# Shaping a minibinder against streptogramin A acetyltransferase

Our target was streptogramin A acetyltransferase from Bacillaceae: MLFLKDHPSLQGFEIGAFSYGSTLDILHLVPDVTLKIGNYCSFAAGVRILLGADHQVDWITTYPFNVFYPTISTTTEHPTSKGDIVVGNDVWVASGAVLLSGITIGDGAIIAANAVVSKDVPPYCIVGGNPAKPIKYRFTEEQRDQLLQIKWWNWPEDEVIQLSPVLQSGDIDQLVTYAKKRST

We began with this 70-residue minibinder: SLEENREFLADQDVTLDPETGIVSVRHREYPGIRIRFASREAYVIFLLRNFFDGKNAEEVEELVRELLAR

A model of the two together, with the target as the first chain:
């Protein structure tokens, strides 16, 4: 399996370690917009990432005259974008989800299957639907704060792998205890 | 270098839709990821910024021409 960081087509984007996905459809229609992905993200099949392709909703028309009649309509303000898409760390983007421009997906968030994400997603929040709405938080507020302070996804690879039995459990207290010992 | 980036990019399958001007890019060995650009110009700018440090615009234009001609 090829990690996204090592994918030849994605070398123009800032992508963290160990994030993976076998199929992605990326629309990069506006050259000043980028995609950033953190560490340990999981992208399921059929995910679409729309970095641009917006039409100007405040103009008289949304029709792209400059695309079809470039000698008459010379604007460079279509297509446009709401800005970068930033995916944090340890994010799961489920099958068929669509990420729209200008959003930040917080660390540990889950994007449900076929969700259309048009707004920022808080850390450890599960969102779903079209437009995507919060379903629930994965953990209590205290637990989320602890995980966000710990930031285990930034630890050295060998350490994370050795700790994977704890990370693949619900025992946040064990992780907190381990993290306190690391910092001494 | 320009030569190293040319070799890296040579494995790209690049197509232009003549009706829309959209440029679609996939790597030949890893085709599951597709990047679509609004225009040939958008693709050139992307390459310039991310592979050529904003330099060698004429050479990048020529590379894109070659990729589209294949």
């Amino acid at each position: 399996m090829l990690f996204l960081k090592d994918h030849p087509s994605l070398q123009g984007f800032e992508i963290g370690a160990f994030s993976y996905g076998s199929t992605l459809d990326i629309l990069h229609l506006v050259p000043d917009v980028t995609l950033k992905i953190g560490n340990y993200c999981s992208f399921a099949a059929g995910v679409r990432i729309l970095l641009g392709a917006d039409h100007q909703v405040d103009w008289i028309t949304t029709y792209p005259f400059n695309v079809f009649y470039p000698t008459i309509s010379t604007t460079t303000e279509h297509p446009t974008s709401k800005g970068d898409i930033v995916v944090g760390n340890d994010v799961w983007v489920a099958s068929g989800a669509v990420l729209l421009s200008g959003i930040t997906i917080g660390d540990g968030a889950i994007i449900a299957a076929n969700a259309v994400v048009s707004k920022d997603v808080p850390p450890y929040c599960i969102v779903g639907g079209n437009p995507a709405k919060p379903i629930k938080y994965r953990f209590t507020e205290e637990q989320r704060d602890q995980l966000l302070q710990i930031k285990w996804w930034n630890w050295p690879e060998d350490e994370v792998i050795q700790l994977s039995p704890v990370l693949q459990s619900g025992d946040i207290d064990q992780l907190v205890t381990y993290a306190k010992k690391r910092s001494t | 270098s320009l030569e190293e980036n040319r070799e890296f990019l040579a494995d790209q399958d690049v197509t232009l839709d003549p009706e829309t001007g959209i440029v679609s890019v996939r790597h030949r060995e890893y085709p599951g990821i597709r990047i679509r650009f609004a225009s040939r110009e958008a693709y050139v700018i992307f390459l310039l910024r991310n592979f050529f440090d904003g330099k060698n615009a004429e050479e990048v234009e020529e590379l894109v021409r070659e990729l589209l001609a294949r």

The site lay near the target's N-terminus. The binder's third strand paired, backbone to backbone, with the target's strand from Leu24 to Leu27, while surrounding side chains covered the target's His7 to Phe13 and its loop from His28 to Asp32. Every structure and outcome here came from computation rather than measurement.

Each variant was built on the best design so far, which we'll call the template.

## 1. Positions 19 and 36

This variant had phenylalanine in place of Glu19, a loop residue with no steady target contact, and serine in place of Arg36, which sat on the pairing strand, salt-bridged to the target's Asp25 and touching Leu27. The predicted interaction benefited, and this became the template.

Phe19 met the target's Phe68. Ser36 gave up the salt bridge but kept the strand pairing, adding hydrogen bonds to the backbone of the target's His28 and Leu29. Either aromatic contact or longer pairing could have been responsible.

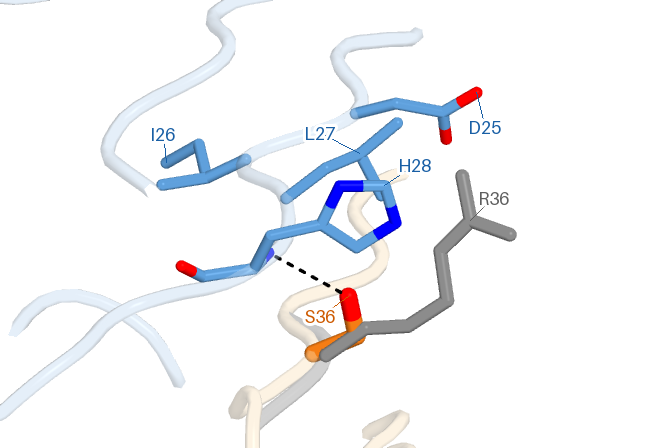
Serine (orange) in place of Arg36 (gray), with the target's Asp25 to His28 in blue. Only one of the repeated predictions is pictured each time, with dashes for its possible hydrogen bonds; the text goes by what most predictions agree on, which may be fewer bonds.

## 2. Positions 8 and 30

Next came histidine in place of Phe8 and asparagine in place of Tyr30. Phe8, on the first helix, had touched the target's Pro8 and Gln11; Tyr30, in a loop, had covered Leu2, His7 and Pro8. Predicted binding trailed that of the template.

His8 hydrogen-bonded to the target's Gln11 and Asn30 to His7, but Asn30 reached neither Leu2 nor Pro8. Polar contacts perhaps failed to repay the lost hydrophobic cover, though neither mutation was tested alone.

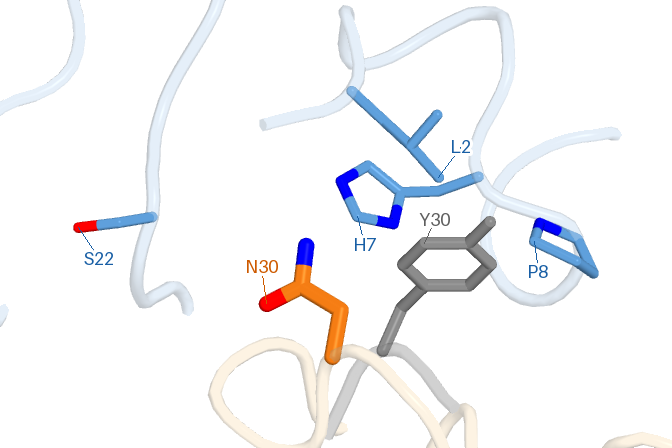
Asparagine in place of Tyr30, near the target's Leu2, His7 and Pro8.

## 3. Position 42

On the second helix we had leucine in place of Ala42, which had rested against the target's Pro31. With leucine included, the binder was expected to track the template closely, and alanine stayed.

Leu42 also reached the target's Val30, but contacts elsewhere with His7, Pro8 and Ile26 slipped, possibly cancelling the gain.

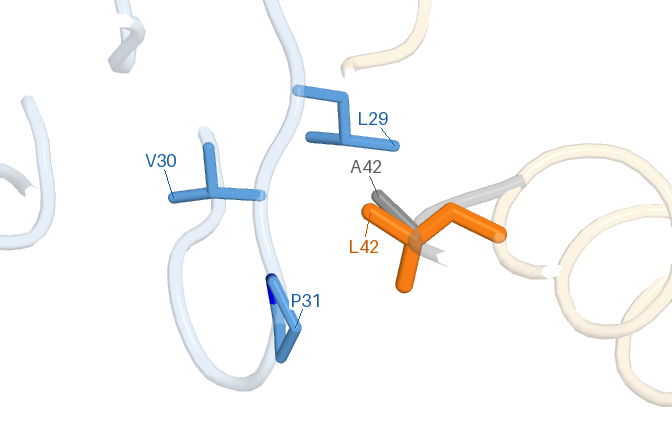
Leucine in place of Ala42, beside the target's Leu29, Val30 and Pro31.

## 4. Positions 35 and 46

Let's talk about asparagine in place of Ile35 and arginine in place of Phe46. From the pairing strand, Ile35 had touched the target's Ser9 and Ile26; from the second helix, Phe46 had covered Gly12, Phe13 and Leu29. The pair hurt predicted binding.

Asn35 hydrogen-bonded to the backbone of the target's Ser9, and Arg46 held on to Phe13 alone. This largely nonpolar patch probably offered polar groups little in exchange for their water.

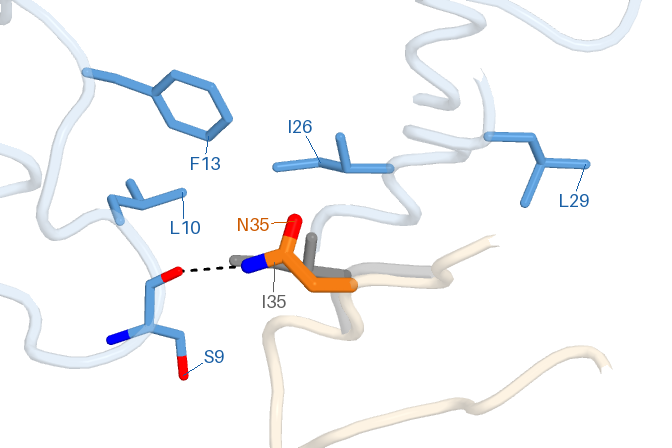
Asparagine in place of Ile35, among the target's Ser9, Phe13 and Ile26.

## 5. Positions 33 and 51

Here we had lysine in place of Ile33 and tyrosine in place of Phe51. Ile33, on the pairing strand, had nestled among the target's His7, Leu10 and Leu24, while Phe51, on the second helix, had touched Gln11. The computed interaction suffered badly.

The variant could not be placed reliably on the target, so we had no contacts to read. Burying a charge among leucines was a plausible cause, but the tyrosine could not be cleared.

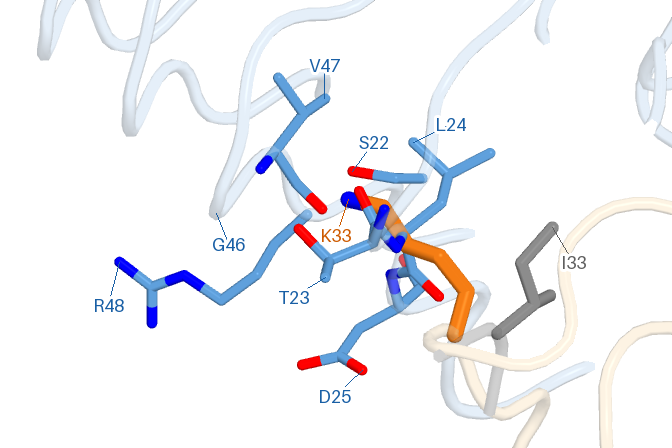
Lysine in place of Ile33, overlaid on the template's pose near the target's Ser22 to Asp25.

## 6. Position 35

Now take valine in place of Ile35, the strand residue lying against the target's Ser9 and Ile26. Modelled binding surpassed that of the template, and valine was carried forward.

Val35 kept those contacts and added the target's Phe13, while the binder's His27 regained a hydrogen bond to Ser9. Valine, still nonpolar and beta-branched but a carbon smaller, may have let the surfaces settle closer.

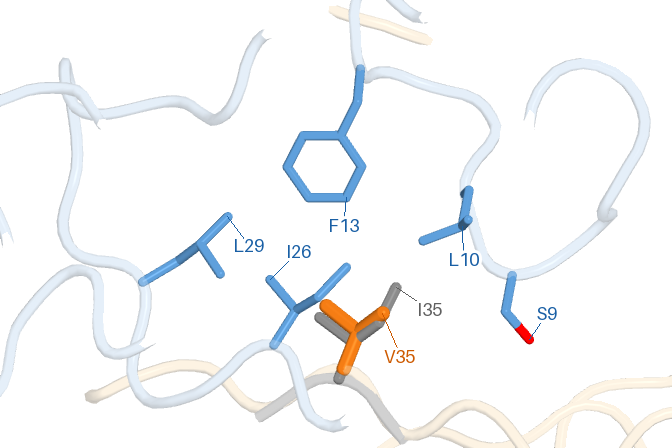
Valine in place of Ile35, with the target's Ser9, Phe13 and Ile26.

## 7. Position 22

The second strand received histidine in place of Ile22, which had only grazed the target's His28. With this mutation, the binder was predicted to stay level with the template, which was kept.

His22 made fuller contact with that histidine, but the spot seemed too peripheral to matter much.

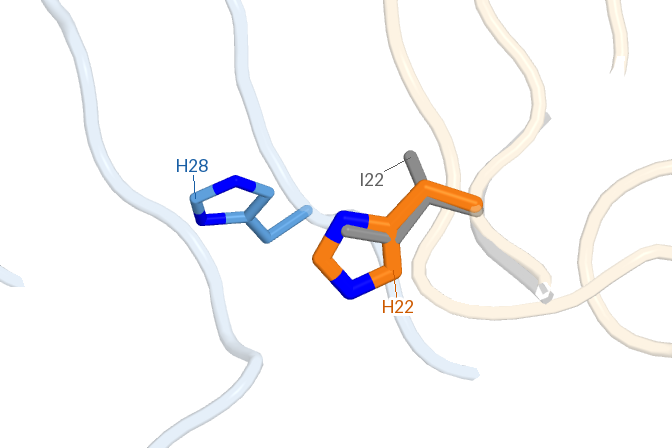
Histidine in place of Ile22, next to the target's His28.

## 8. Position 38

Let's turn to aspartate in place of Ala38, a loop residue whose backbone hydrogen-bonded to that of the target's Leu29. It hardly changed predicted binding and was not adopted.

Asp38 kept that bond, hydrogen-bonded to the target's His28 and the backbone of Ala53, and touched Val30 and Pro79. The cost of stripping water from a carboxylate may have offset those gains.

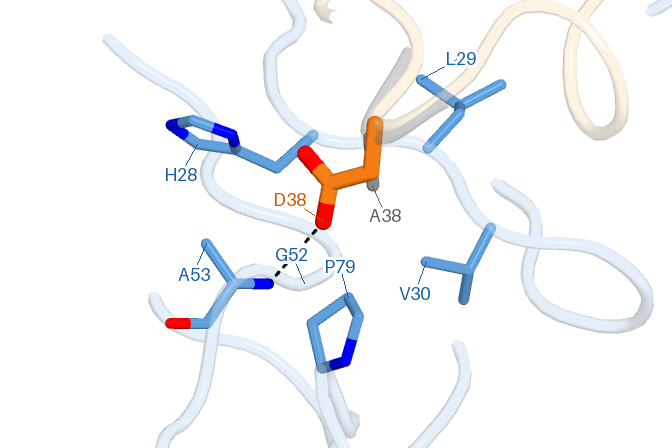
Aspartate in place of Ala38, amid the target's His28, Val30, Ala53 and Pro79.

## 9. Positions 33 and 37

On the pairing strand came threonine in place of Ile33 and alanine in place of Phe37. The isoleucine had touched the target's His7, Leu10 and Leu24, and the phenylalanine Leu29. The modelled interaction suffered greatly.

Those neighbours remained, and Thr33 hydrogen-bonded to the target's backbone at Ser22 and Leu24, but the binder's Gly32 lost its backbone bond to Leu24. Smaller side chains probably buried less nonpolar surface, and the hydroxyl may have disturbed the pairing. We could not separate these effects.

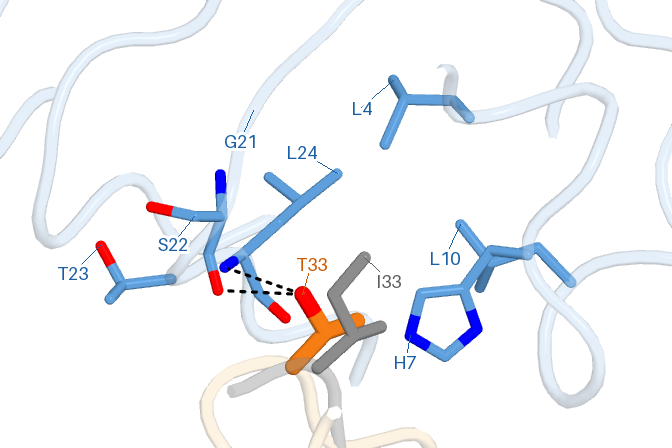
Threonine in place of Ile33, with the target's His7, Leu10, Ser22 and Leu24.

## 10. Position 20

This variant carried serine in place of Thr20, a loop residue just brushing the target's Val67. Computed binding resembled that of the template, so threonine stayed.

Serine's contact was equally faint, suggesting that the missing methyl group had contributed little.

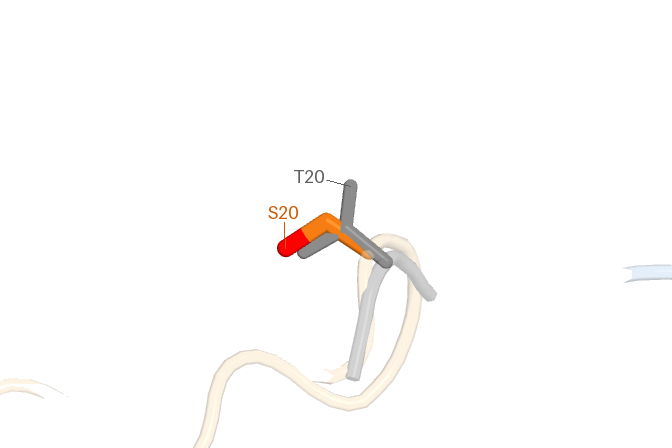
Serine in place of Thr20, with no target residue near enough to draw.

## 11. Position 46

Then we had leucine in place of Phe46, whose ring had lain across the target's Gly12, Phe13 and Leu29. As long as leucine was included, the binder was expected to underperform the template.

Leu46 found no lasting contact, and the binder's Val35 lost the target's Phe13. Being hydrophobic was apparently not enough without the ring's reach.

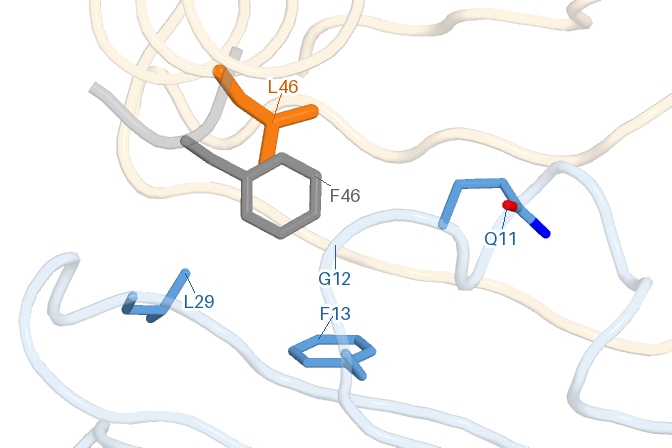
Leucine in place of Phe46, near the target's Gly12, Phe13 and Leu29.

## 12. Positions 30 and 46

Let's consider isoleucine in place of Tyr30 and valine in place of Phe46. The tyrosine had covered the target's Leu2, His7 and Pro8, and the phenylalanine Gly12, Phe13 and Leu29. Together, the mutations severely hurt predicted binding.

Ile30 lost the target's Leu2, and Val46 touched only Pro31. This fitted a need for large rings, though each mutation's share remained unknown.

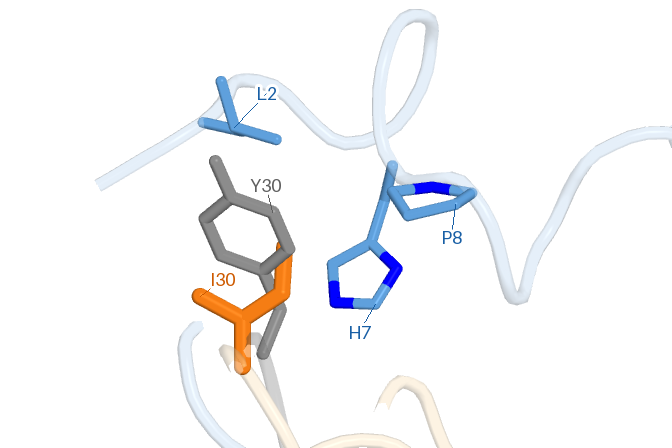
Isoleucine in place of Tyr30, beside the target's Leu2, His7 and Pro8.

## 13. Position 38

Next was glutamate in place of Ala38, the backbone partner of the target's Leu29. The predicted interaction was essentially unaffected, and the template stood.

Glu38 hydrogen-bonded to the target's His28 and reached Val30, Ala53 and Pro79. As with aspartate, partly burying a charge may have cost what the contacts earned.

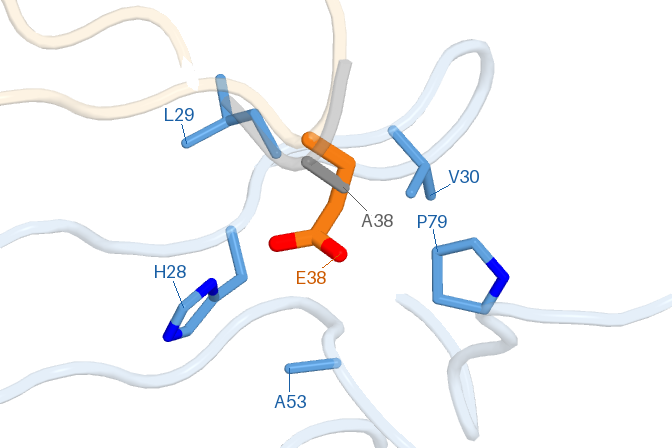
Glutamate in place of Ala38, with the target's His28, Val30, Ala53 and Pro79.

## 14. Position 33

Here was leucine in place of Ile33, which had sat among the target's His7, Leu10 and Leu24. Modelled binding fell behind that of the template.

Leu33 touched the same residues, although the binder's Tyr30 lost a hydrogen bond to the target's His7. The contacts explained little; perhaps isoleucine's beta-branched shape better suited the strand and pocket.

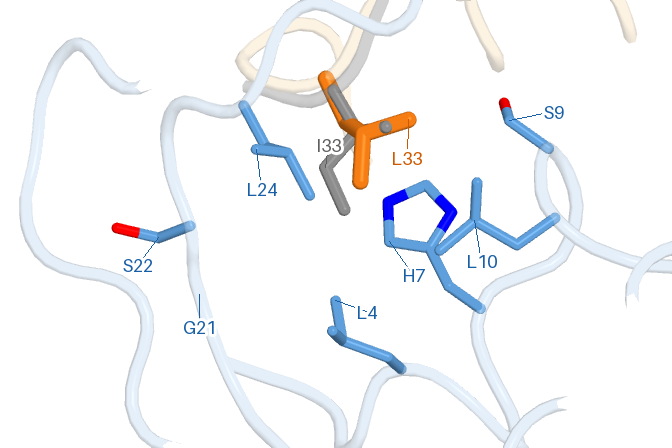
Leucine in place of Ile33, among the target's His7, Leu10 and Leu24.

## 15. Positions 37 and 49

This variant combined isoleucine in place of Phe37, which had leaned on the target's Leu29, with lysine in place of Arg49, which had formed a salt bridge from the second helix to the target's Asp32. With both included, the binder was predicted to fall far short of the template.

Ile37 merely skimmed the target's His28 and Leu29, Lys49 held no steady contact, and the binder's Ser36 lost hydrogen bonds. Any of these losses could have mattered; keeping the positive charge had not kept the bridge.

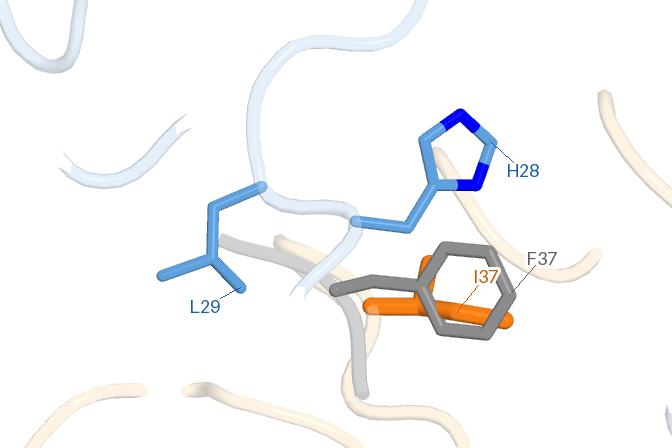
Isoleucine in place of Phe37, near the target's His28 and Leu29.

## 16. Positions 12 and 38

Let's look at phenylalanine in place of Gln12 and methionine in place of Ala38. Gln12, on the first strand, had scarcely reached the target's Pro8 and Ser9; Ala38 had bonded to the backbone of Leu29. The pair helped predicted binding and was kept.

Phe12 settled against the target's Pro8 and Ser9. Met38 retained the backbone bond and touched the target's His28, Val30, Ala53 and Pro79 without bringing a charge. Added nonpolar burial probably outweighed hydrogen bonds lost by the binder's His27 and Tyr30, though neither mutation could be credited alone.

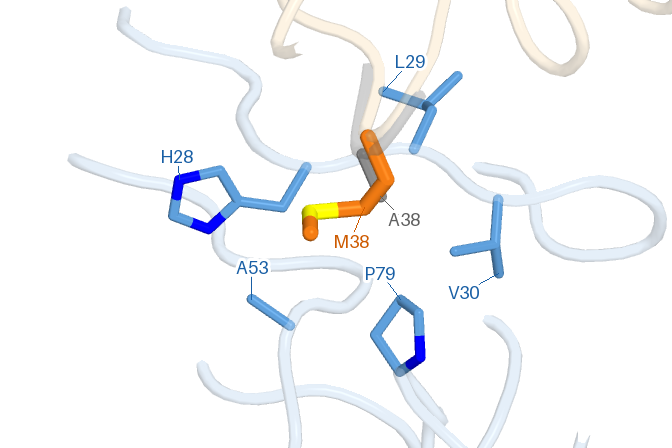
Methionine in place of Ala38, amid the target's His28, Val30, Ala53 and Pro79.

## What the target asked of a binder

That variant was the best overall, with a confidently modelled interface and far better predicted binding than the start. It carried Phe12, Phe19, Val35, Ser36 and Met38: SLEENREFLADFDVTLDPFTGIVSVRHREYPGIRVSFMSREAYVIFLLRNFFDGKNAEEVEELVRELLAR

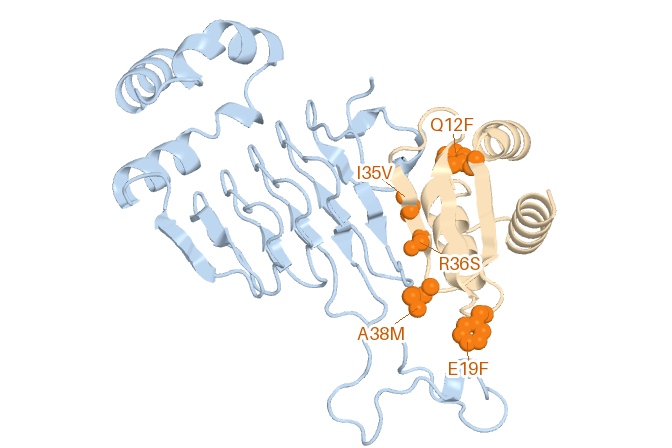
The final complex, with the target pale blue, the binder pale orange and the changed side chains as orange spheres.

So what did the predictions favor? At the centre was backbone pairing from the binder's Gly32 to Met38, along the target's Leu24 to Leu29. That stretch did best with nonpolar, beta-branched side chains at 33 and 35: isoleucine against the target's Leu10 and Leu24, and valine against Phe13. Beside them, the binder's position 46 favored phenylalanine.

Paired mutations gave less direct support for keeping the binder's Tyr30, Phe37 and salt-bridging Arg49, and for adding aromatic rings at 12 and 19, serine at 36 and methionine at 38. The changes tried at 20, 22 and 42, like acids at 38, made little difference. Above all, the predictions favored avoiding smaller replacements for the interface's rings and keeping polar or charged side chains out of positions 33, 35 and 46, even when they offered a new hydrogen bond.